# Side-chain replacements in a minibinder against the flavin reductase RutF

The target was the flavin reductase (DIM6/NTAB) family NADH-FMN oxidoreductase RutF from Hyphomicrobiales.

Target sequence: MSERRLHHADSGAFRSAMRTLSSGVAIVACGDETRRTGCTVTALASLSLTPPTLIVSLSRSSATLAAIREAGAFSVNLLSARHEELAQRFSGRGGVHGARRFDGADWTTLATGAPVLADAIAAFDCLVEEAIERHSHAIVLGAVVSLREGAEEPALAHWRGAFSAFR

Starting binder sequence: ATEAELEAFVKKHAGNILRMAKDVVRNAPPGEPTYKKIQNLYKILVKYFPANGMDATDAELYLVAYNAIKRGKKEVAEEAAQ

Structure prediction before any mutation:
Amino acid sequence: MSERRLHHADSGAFRSAMRTLSSGVAIVACGDETRRTGCTVTALASLSLTPPTLIVSLSRSSATLAAIREAGAFSVNLLSARHEELAQRFSGRGGVHGARRFDGADWTTLATGAPVLADAIAAFDCLVEEAIERHSHAIVLGAVVSLREGAEEPALAHWRGAFSAFR
Amino acid sequence: ATEAELEAFVKKHAGNILRMAKDVVRNAPPGEPTYKKIQNLYKILVKYFPANGMDATDAELYLVAYNAIKRGKKEVAEEAAQ
């Protein structure tokens, strides 16, 4: 009989365990007024203060990742608890895609031309430093060249598969 | 360098910067993503700016490269369509 070999952990167990990680919620947005797209993310982190750099993880099948690679710029828009509906829409609720996801909210620009949510609790305007493809995803490094701070509000949270608020 | 000094330098050198951007676009491997083209121009500008007496931050050079590649892509595409 052959010996049991080491394998990666079960994917279902991994997904279940990761639901215990509480996360902030952001929208990653890219493109101009005619061809903009974006998606809701929780896989966001600060990488460096010197120079200011962040990372986001995006699916390789994502239209947002494809647009980011082509444009070379994107925004990261940190959401307040009152943005829950917007976060659901940018996650694909209602089957809304592409530029139509942006309807009903106020978007502006900073330095790169990427769409910036005007009432985000914070927004980061990024140039793509690198996109590292691994397995099903890419890790995108964003050089933060401009940013905007919004009003102090409860942040939108995601935990155990549900939206909530950080207070 | 001040923002005004940078703007003046970019304006003075706009022709050279655009030519370099268009060369990067034309010489890019097929299918190369735009952010790689921007990085390639950035690497050139890191040498070009000091050689011409301009001190610029990395963020300023990235933004100049971004804007120049964006324009260079449009012009190369327009030239190919004629």

All structures and outcomes below were predicted rather than measured, and real binding may differ.

1. The starting binder served as the first template, the best design so far, and received Y35R and K73Y. In helix 2, Y35 had lain against target R69, V128, E130 and A131, with hydrogen bonds to R69 and E130. In helix 3, K73 had formed a salt bridge with target E70. The candidate scored far below the template. No reliable complex was predicted, and the blame could not be divided between the replacements.

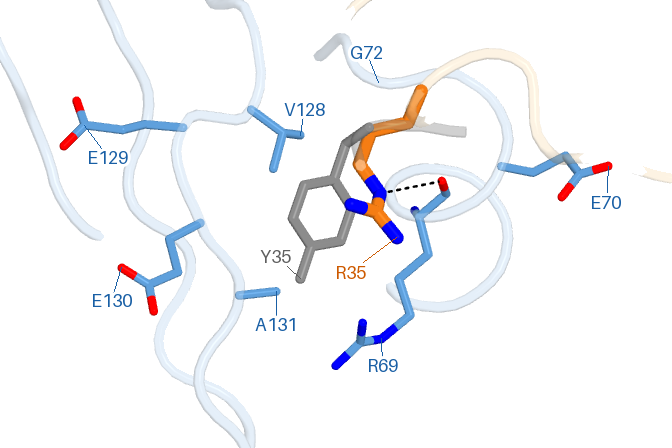
Binder Y35R beside target R69, V128, E130 and A131, with the old side chain gray, the new one orange and target residues blue. Only one of the repeated predictions is pictured each time, with dashes for its possible hydrogen bonds; the text follows the consensus of the predictions, so the two can differ.

2. K36S in helix 2 was paired with L63M in helix 3. K36 had made a salt bridge with target E130, and L63 had touched target A111. The prediction came out about level, so the template stayed. M63 reached target L127 as well, but S36 had no lasting contact, and binder Q39 lost its hydrogen bond to the target E129 backbone. Gains and losses may have cancelled.

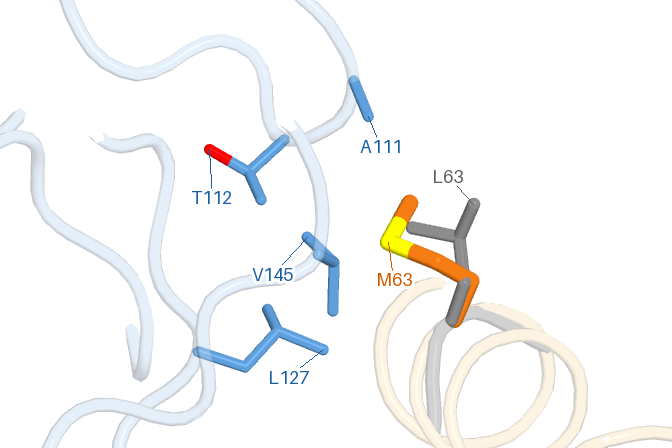
Binder L63M near target A111, T112, L127 and V145.

3. T34D altered the start of helix 2. The threonine had shared a backbone hydrogen bond with target R69 and bonded to both the backbone and side chain of target E70. This candidate was inferior by the score and could not be placed with confidence. A carboxylate so near E70 was probably repelled.

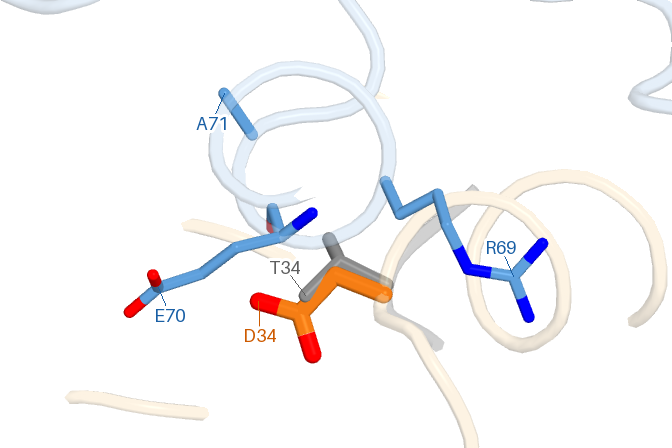
Binder T34D beside target R69, E70 and A71.

4. L63M was made alone, replacing the leucine that rested on target A111. It came out ahead in the prediction and became the template. M63 touched target A111, T112, L127 and V145, suggesting that its longer, flexible chain covered this largely nonpolar patch better. Elsewhere, binder T34 traded its bond to the target E70 side chain for packing against A71 and G72. Binder K73 gained a bond to the E70 backbone, while Y35 lost contact with target R69.

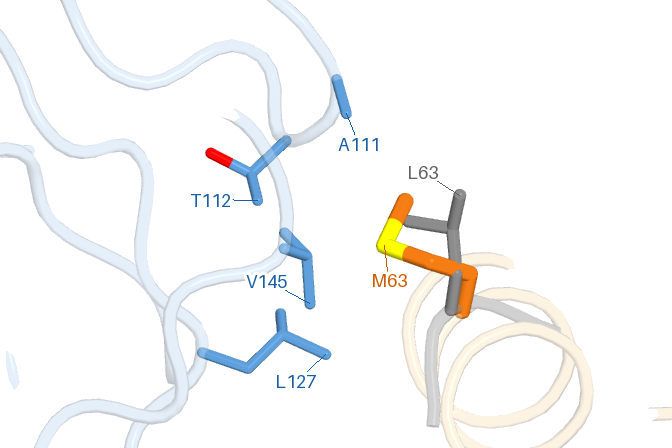
Binder L63M among target A111, T112, L127 and V145.

5. The next candidate combined Y35V with Y62W. Y35 had stretched along target V128 to A131 and bonded to the A131 backbone, whereas Y62, in helix 3, had only grazed target L127. By the model, the pair was far less likely to bind. No dependable arrangement emerged. Lost packing at position 35 was a plausible cause, although the bulky tryptophan could also have contributed.

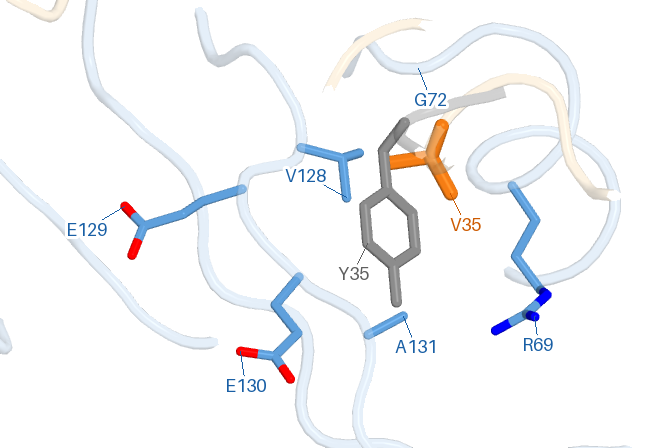
Binder Y35V near target R69 and V128 to A131.

6. T34N replaced a threonine that had bonded to the backbone of target R69 and E70 and nestled against A71 and G72. It scored below the template. N34 still bonded to both backbones but packed against E70 instead, and binder K73 lost its bond to the E70 backbone. New contacts from binder Y35, K36 and Y62 did not compensate, and the contacts alone did not explain the decline.

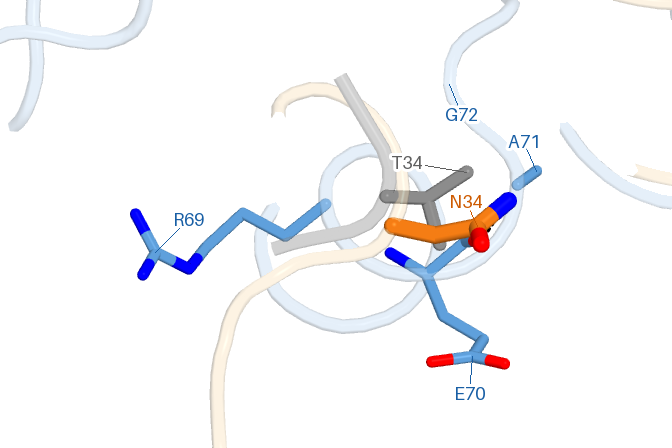
Binder T34N alongside target R69, E70, A71 and G72.

7. Q39D and Y66F were introduced together. Q39, in helix 2, had bonded to the target E129 backbone. Y66, in helix 3, had rested on target A73, T112 and L127 and bonded to the T112 backbone. The score was essentially unchanged, and neither replacement was kept. F66 preserved the ring's packing without the hydrogen bond, D39 found no steady partner, and binder M63 lost touch with T112. The lost hydrogen bonds appeared dispensable in this combination.

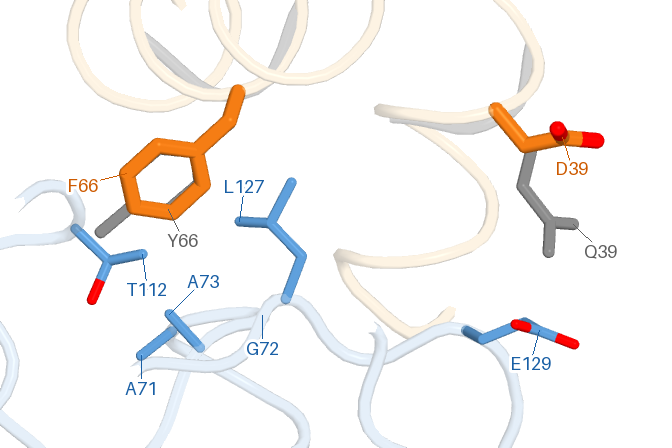
Binder Y66F and Q39D with target A73, T112, L127 and E129.

8. Y35V was tested by itself, replacing the ring that had covered target V128 to A131. The candidate came out far behind, with no trustworthy placement on the target. Valine was therefore sufficient for a loss like that of candidate 5. Although hydrophobic, it was presumably too short to span this strand, and its side chain could form no hydrogen bond.

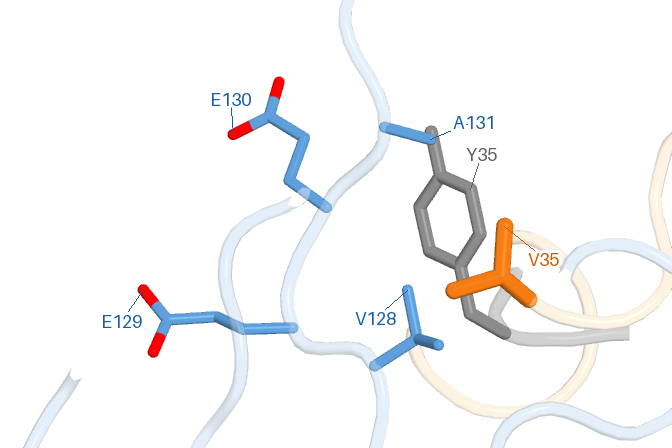
Binder Y35V facing target V128, E129, E130 and A131.

9. T34Y was combined with M63H. T34 had sat against target R69 to G72, and M63 against target A111, T112, L127 and V145. The result was greatly inferior by the score, and its binding geometry was uncertain. Tyrosine may have crowded the end of the target helix, or histidine may have been too polar for its patch, but neither effect was isolated.

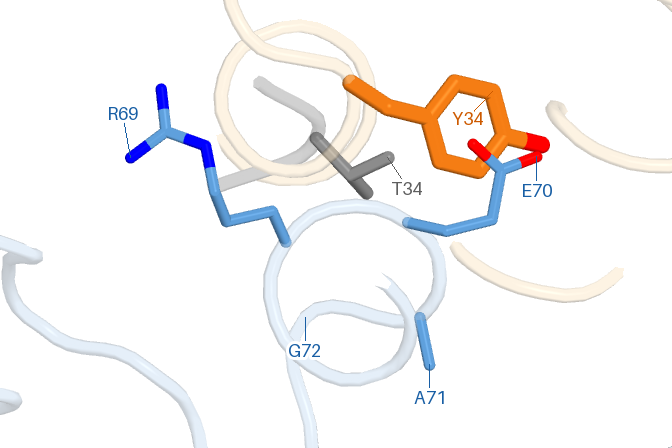
Binder T34Y near target R69, E70, A71 and G72.

10. T34L put leucine where threonine had bonded to the backbone of target R69 and E70. It scored far below the template. L34 touched target E70 and A71 but made no hydrogen bonds to the target, and binder K73 lost its bond to the E70 backbone. The larger, branched nonpolar group probably disturbed the close approach of the main chains, outweighing contacts gained by binder K36 and Y62.

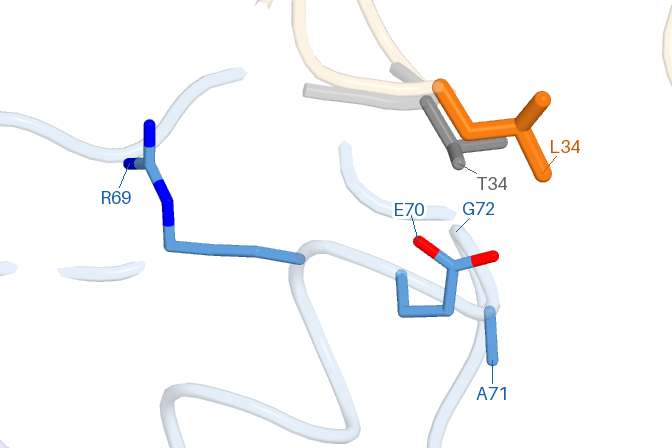
Binder T34L beside target R69, E70, A71 and G72.

11. Y62R replaced the helix 3 tyrosine that had merely brushed target L127. The model rated this candidate far more likely to bind, and it became the template, with M63 retained. R62 only lightly touched target L127, E129 and A143. Binder Y35 regained its contacts with target R69, and T34 its bond to the target E70 side chain, while the contacts gained by T34 and K73 in candidate 4 disappeared. Attraction between arginine and the acidic E129 was a likely contributor, although such light contacts did not fully explain so large a gain.

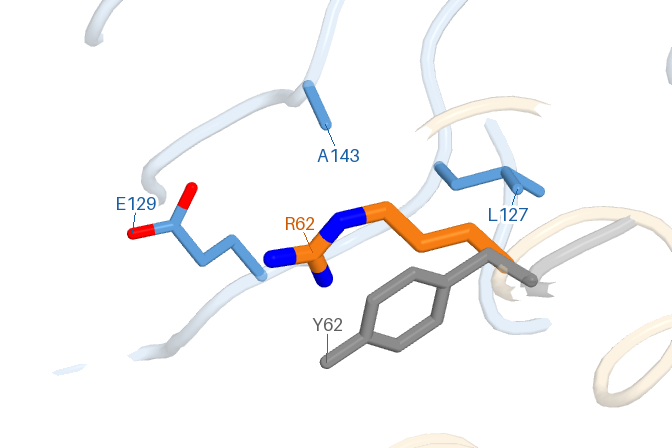
Binder Y62R near target L127, E129 and A143.

12. T34D was made in the new template, where threonine had bonded to target R69 and E70. The candidate came out behind in the prediction. D34 kept the backbone bond with R69 and still touched E70, but no longer hydrogen-bonded to it. As in candidate 3, neighboring negative charges were the probable difficulty.

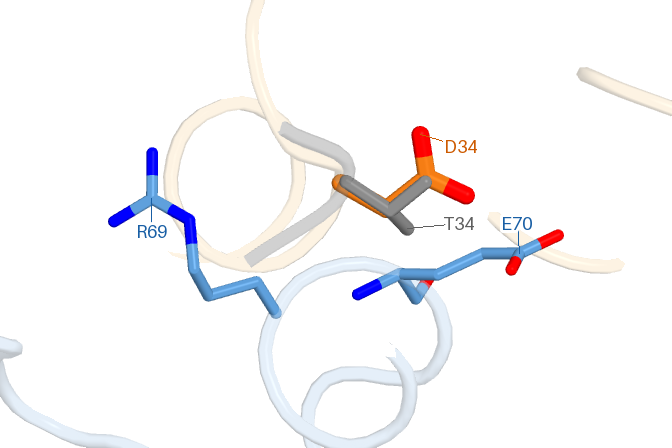
Binder T34D next to target R69 and E70.

13. Y66Q exchanged the ring lying on target A73, T112 and L127 for a flexible amide. This was inferior by the score. Q66 retained only L127 from that group, while bonding to the target A71 backbone, and binder A59 reached target V145. Because candidate 7 had tolerated phenylalanine here, the loss of aromatic packing seemed more important than the loss of the hydroxyl.

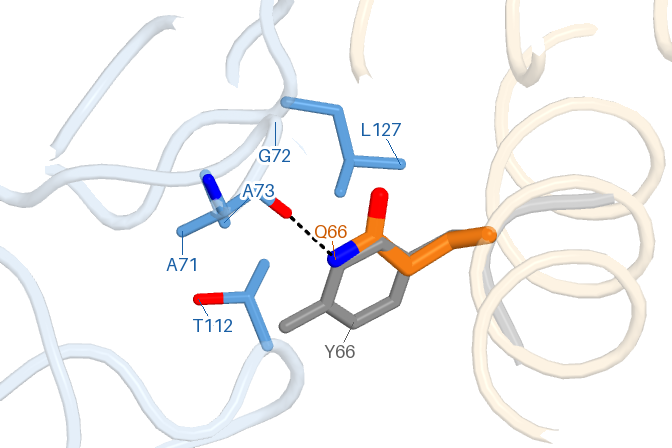
Binder Y66Q among target A71, A73, T112 and L127.

14. T34K placed lysine at the position that had bonded to target R69 and E70. It scored about the same as the template and was not carried forward. K34 kept the R69 backbone bond and E70 packing but lost the hydrogen bonds to E70, and binder M63 slipped off target T112. Aspartate had made the same contacts at position 34 and fared worse, so a positive charge near E70 may have offset the missing bonds.

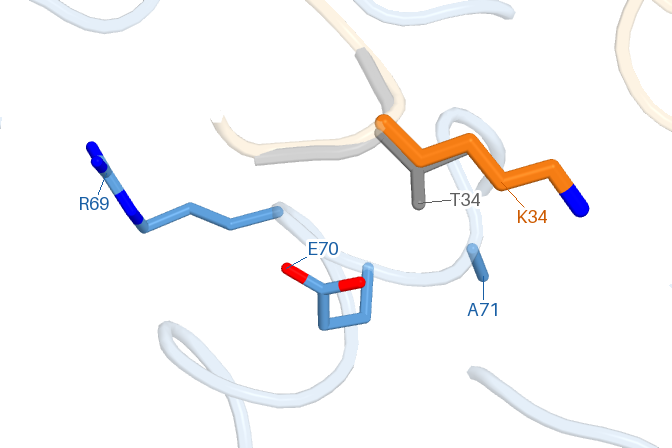
Binder T34K beside target R69, E70 and A71.

15. P33S and K73D changed the loop proline that had leaned on target R69 and the lysine paired with target E70. The candidate was less likely to bind, by the model. S33 kept the packing and added a hydrogen bond to R69, and binder K70 bonded to the target A71 backbone, but D73 had no stable contact. Charge reversal near E70 or a loop loosened by losing proline could each have been responsible.

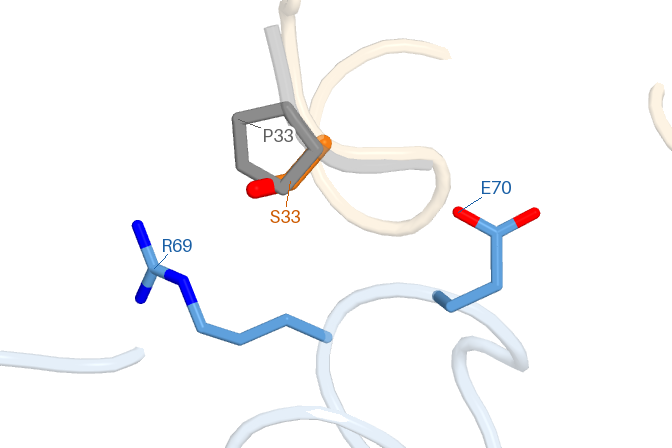
Binder P33S near target R69 and E70.

16. Q39V was paired with Y66F. Q39 had bonded to target E130 and the E129 backbone, while Y66 had covered target A73, T112 and L127 and bonded to the T112 backbone. Superior by the score, this candidate became the template. F66 maintained the packing, and V39 lightly touched target V128 and E129. Burying fewer polar groups may have repaid the lost bonds. The contrast with candidate 7 hinted at a role for valine, but the templates differed, so neither replacement could take sole credit.

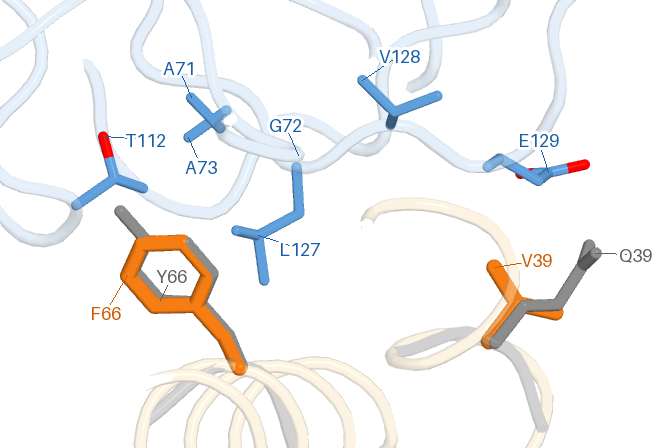
Binder Y66F and Q39V with target A73, T112, L127, V128 and E129.

17. T34Y and I38W introduced aromatic side chains into helix 2. T34 had bonded to target R69 and E70, and I38 had just skimmed target A71 and G72. The candidate came out far behind and was set aside. The model found no convincing complex, possibly because one or both rings were too large for the space beside the target backbone.

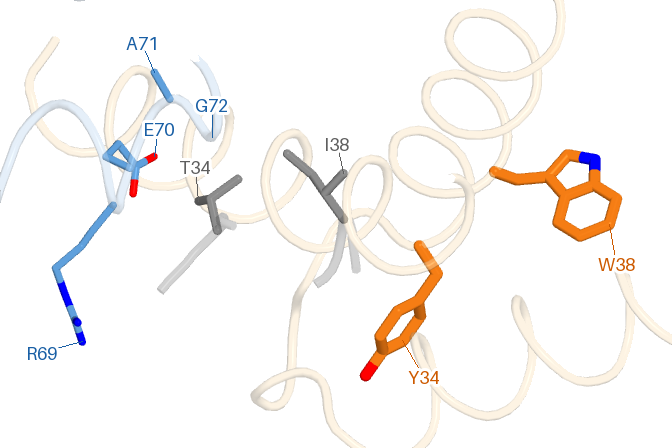
Binder T34Y and I38W, laid onto the template's pose, beside target R69, E70, A71 and G72.

The best design overall was candidate 16, which carried Q39V, Y62R, L63M and Y66F. It scored far above the starting binder, and its interface was predicted with confidence.

Final binder sequence: ATEAELEAFVKKHAGNILRMAKDVVRNAPPGEPTYKKIVNLYKILVKYFPANGMDATDAELRMVAFNAIKRGKKEVAEEAAQ

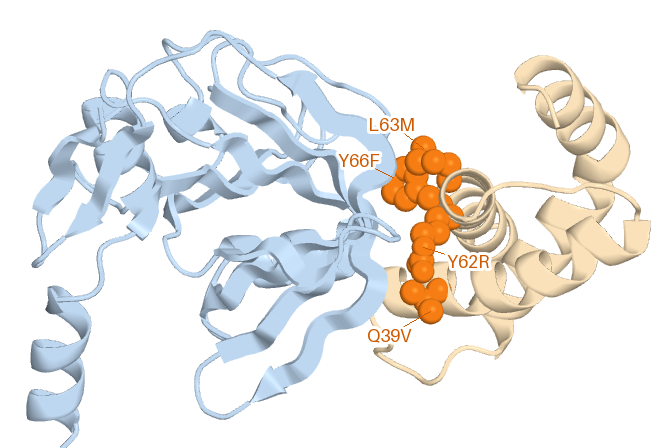
The whole final complex, with the target pale blue, the binder pale orange and the side chains changed by Q39V, Y62R, L63M and Y66F as orange spheres.

In helix 2 of the binder, the predictions favored a small, hydrogen-bonding threonine at position 34 against target R69 and E70, and tyrosine at 35 across the target strand from V128 to A131. Lysine was tolerated at 34, whereas aspartate, asparagine and especially leucine were disfavored, as were both combinations containing tyrosine there. Valine at 35 was strongly disfavored, but valine at 39 was favored together with F66.

In helix 3, the predictions favored arginine at 62, which in the final model formed a salt bridge with target E129 and lay against A143. They also favored flexible, nonpolar methionine at 63 over target A111 and L127, and an aromatic ring rather than glutamine at 66 over target A73, T112 and L127. Binder K73 remained paired with target E70, and loop residue P33 rested on target R69, although neither was tested alone. Overall, the predictions favored covering the patch around target L127 with nonpolar side chains, offering positive charge to the nearby glutamates, and keeping acidic or bulky nonpolar groups away from target E70.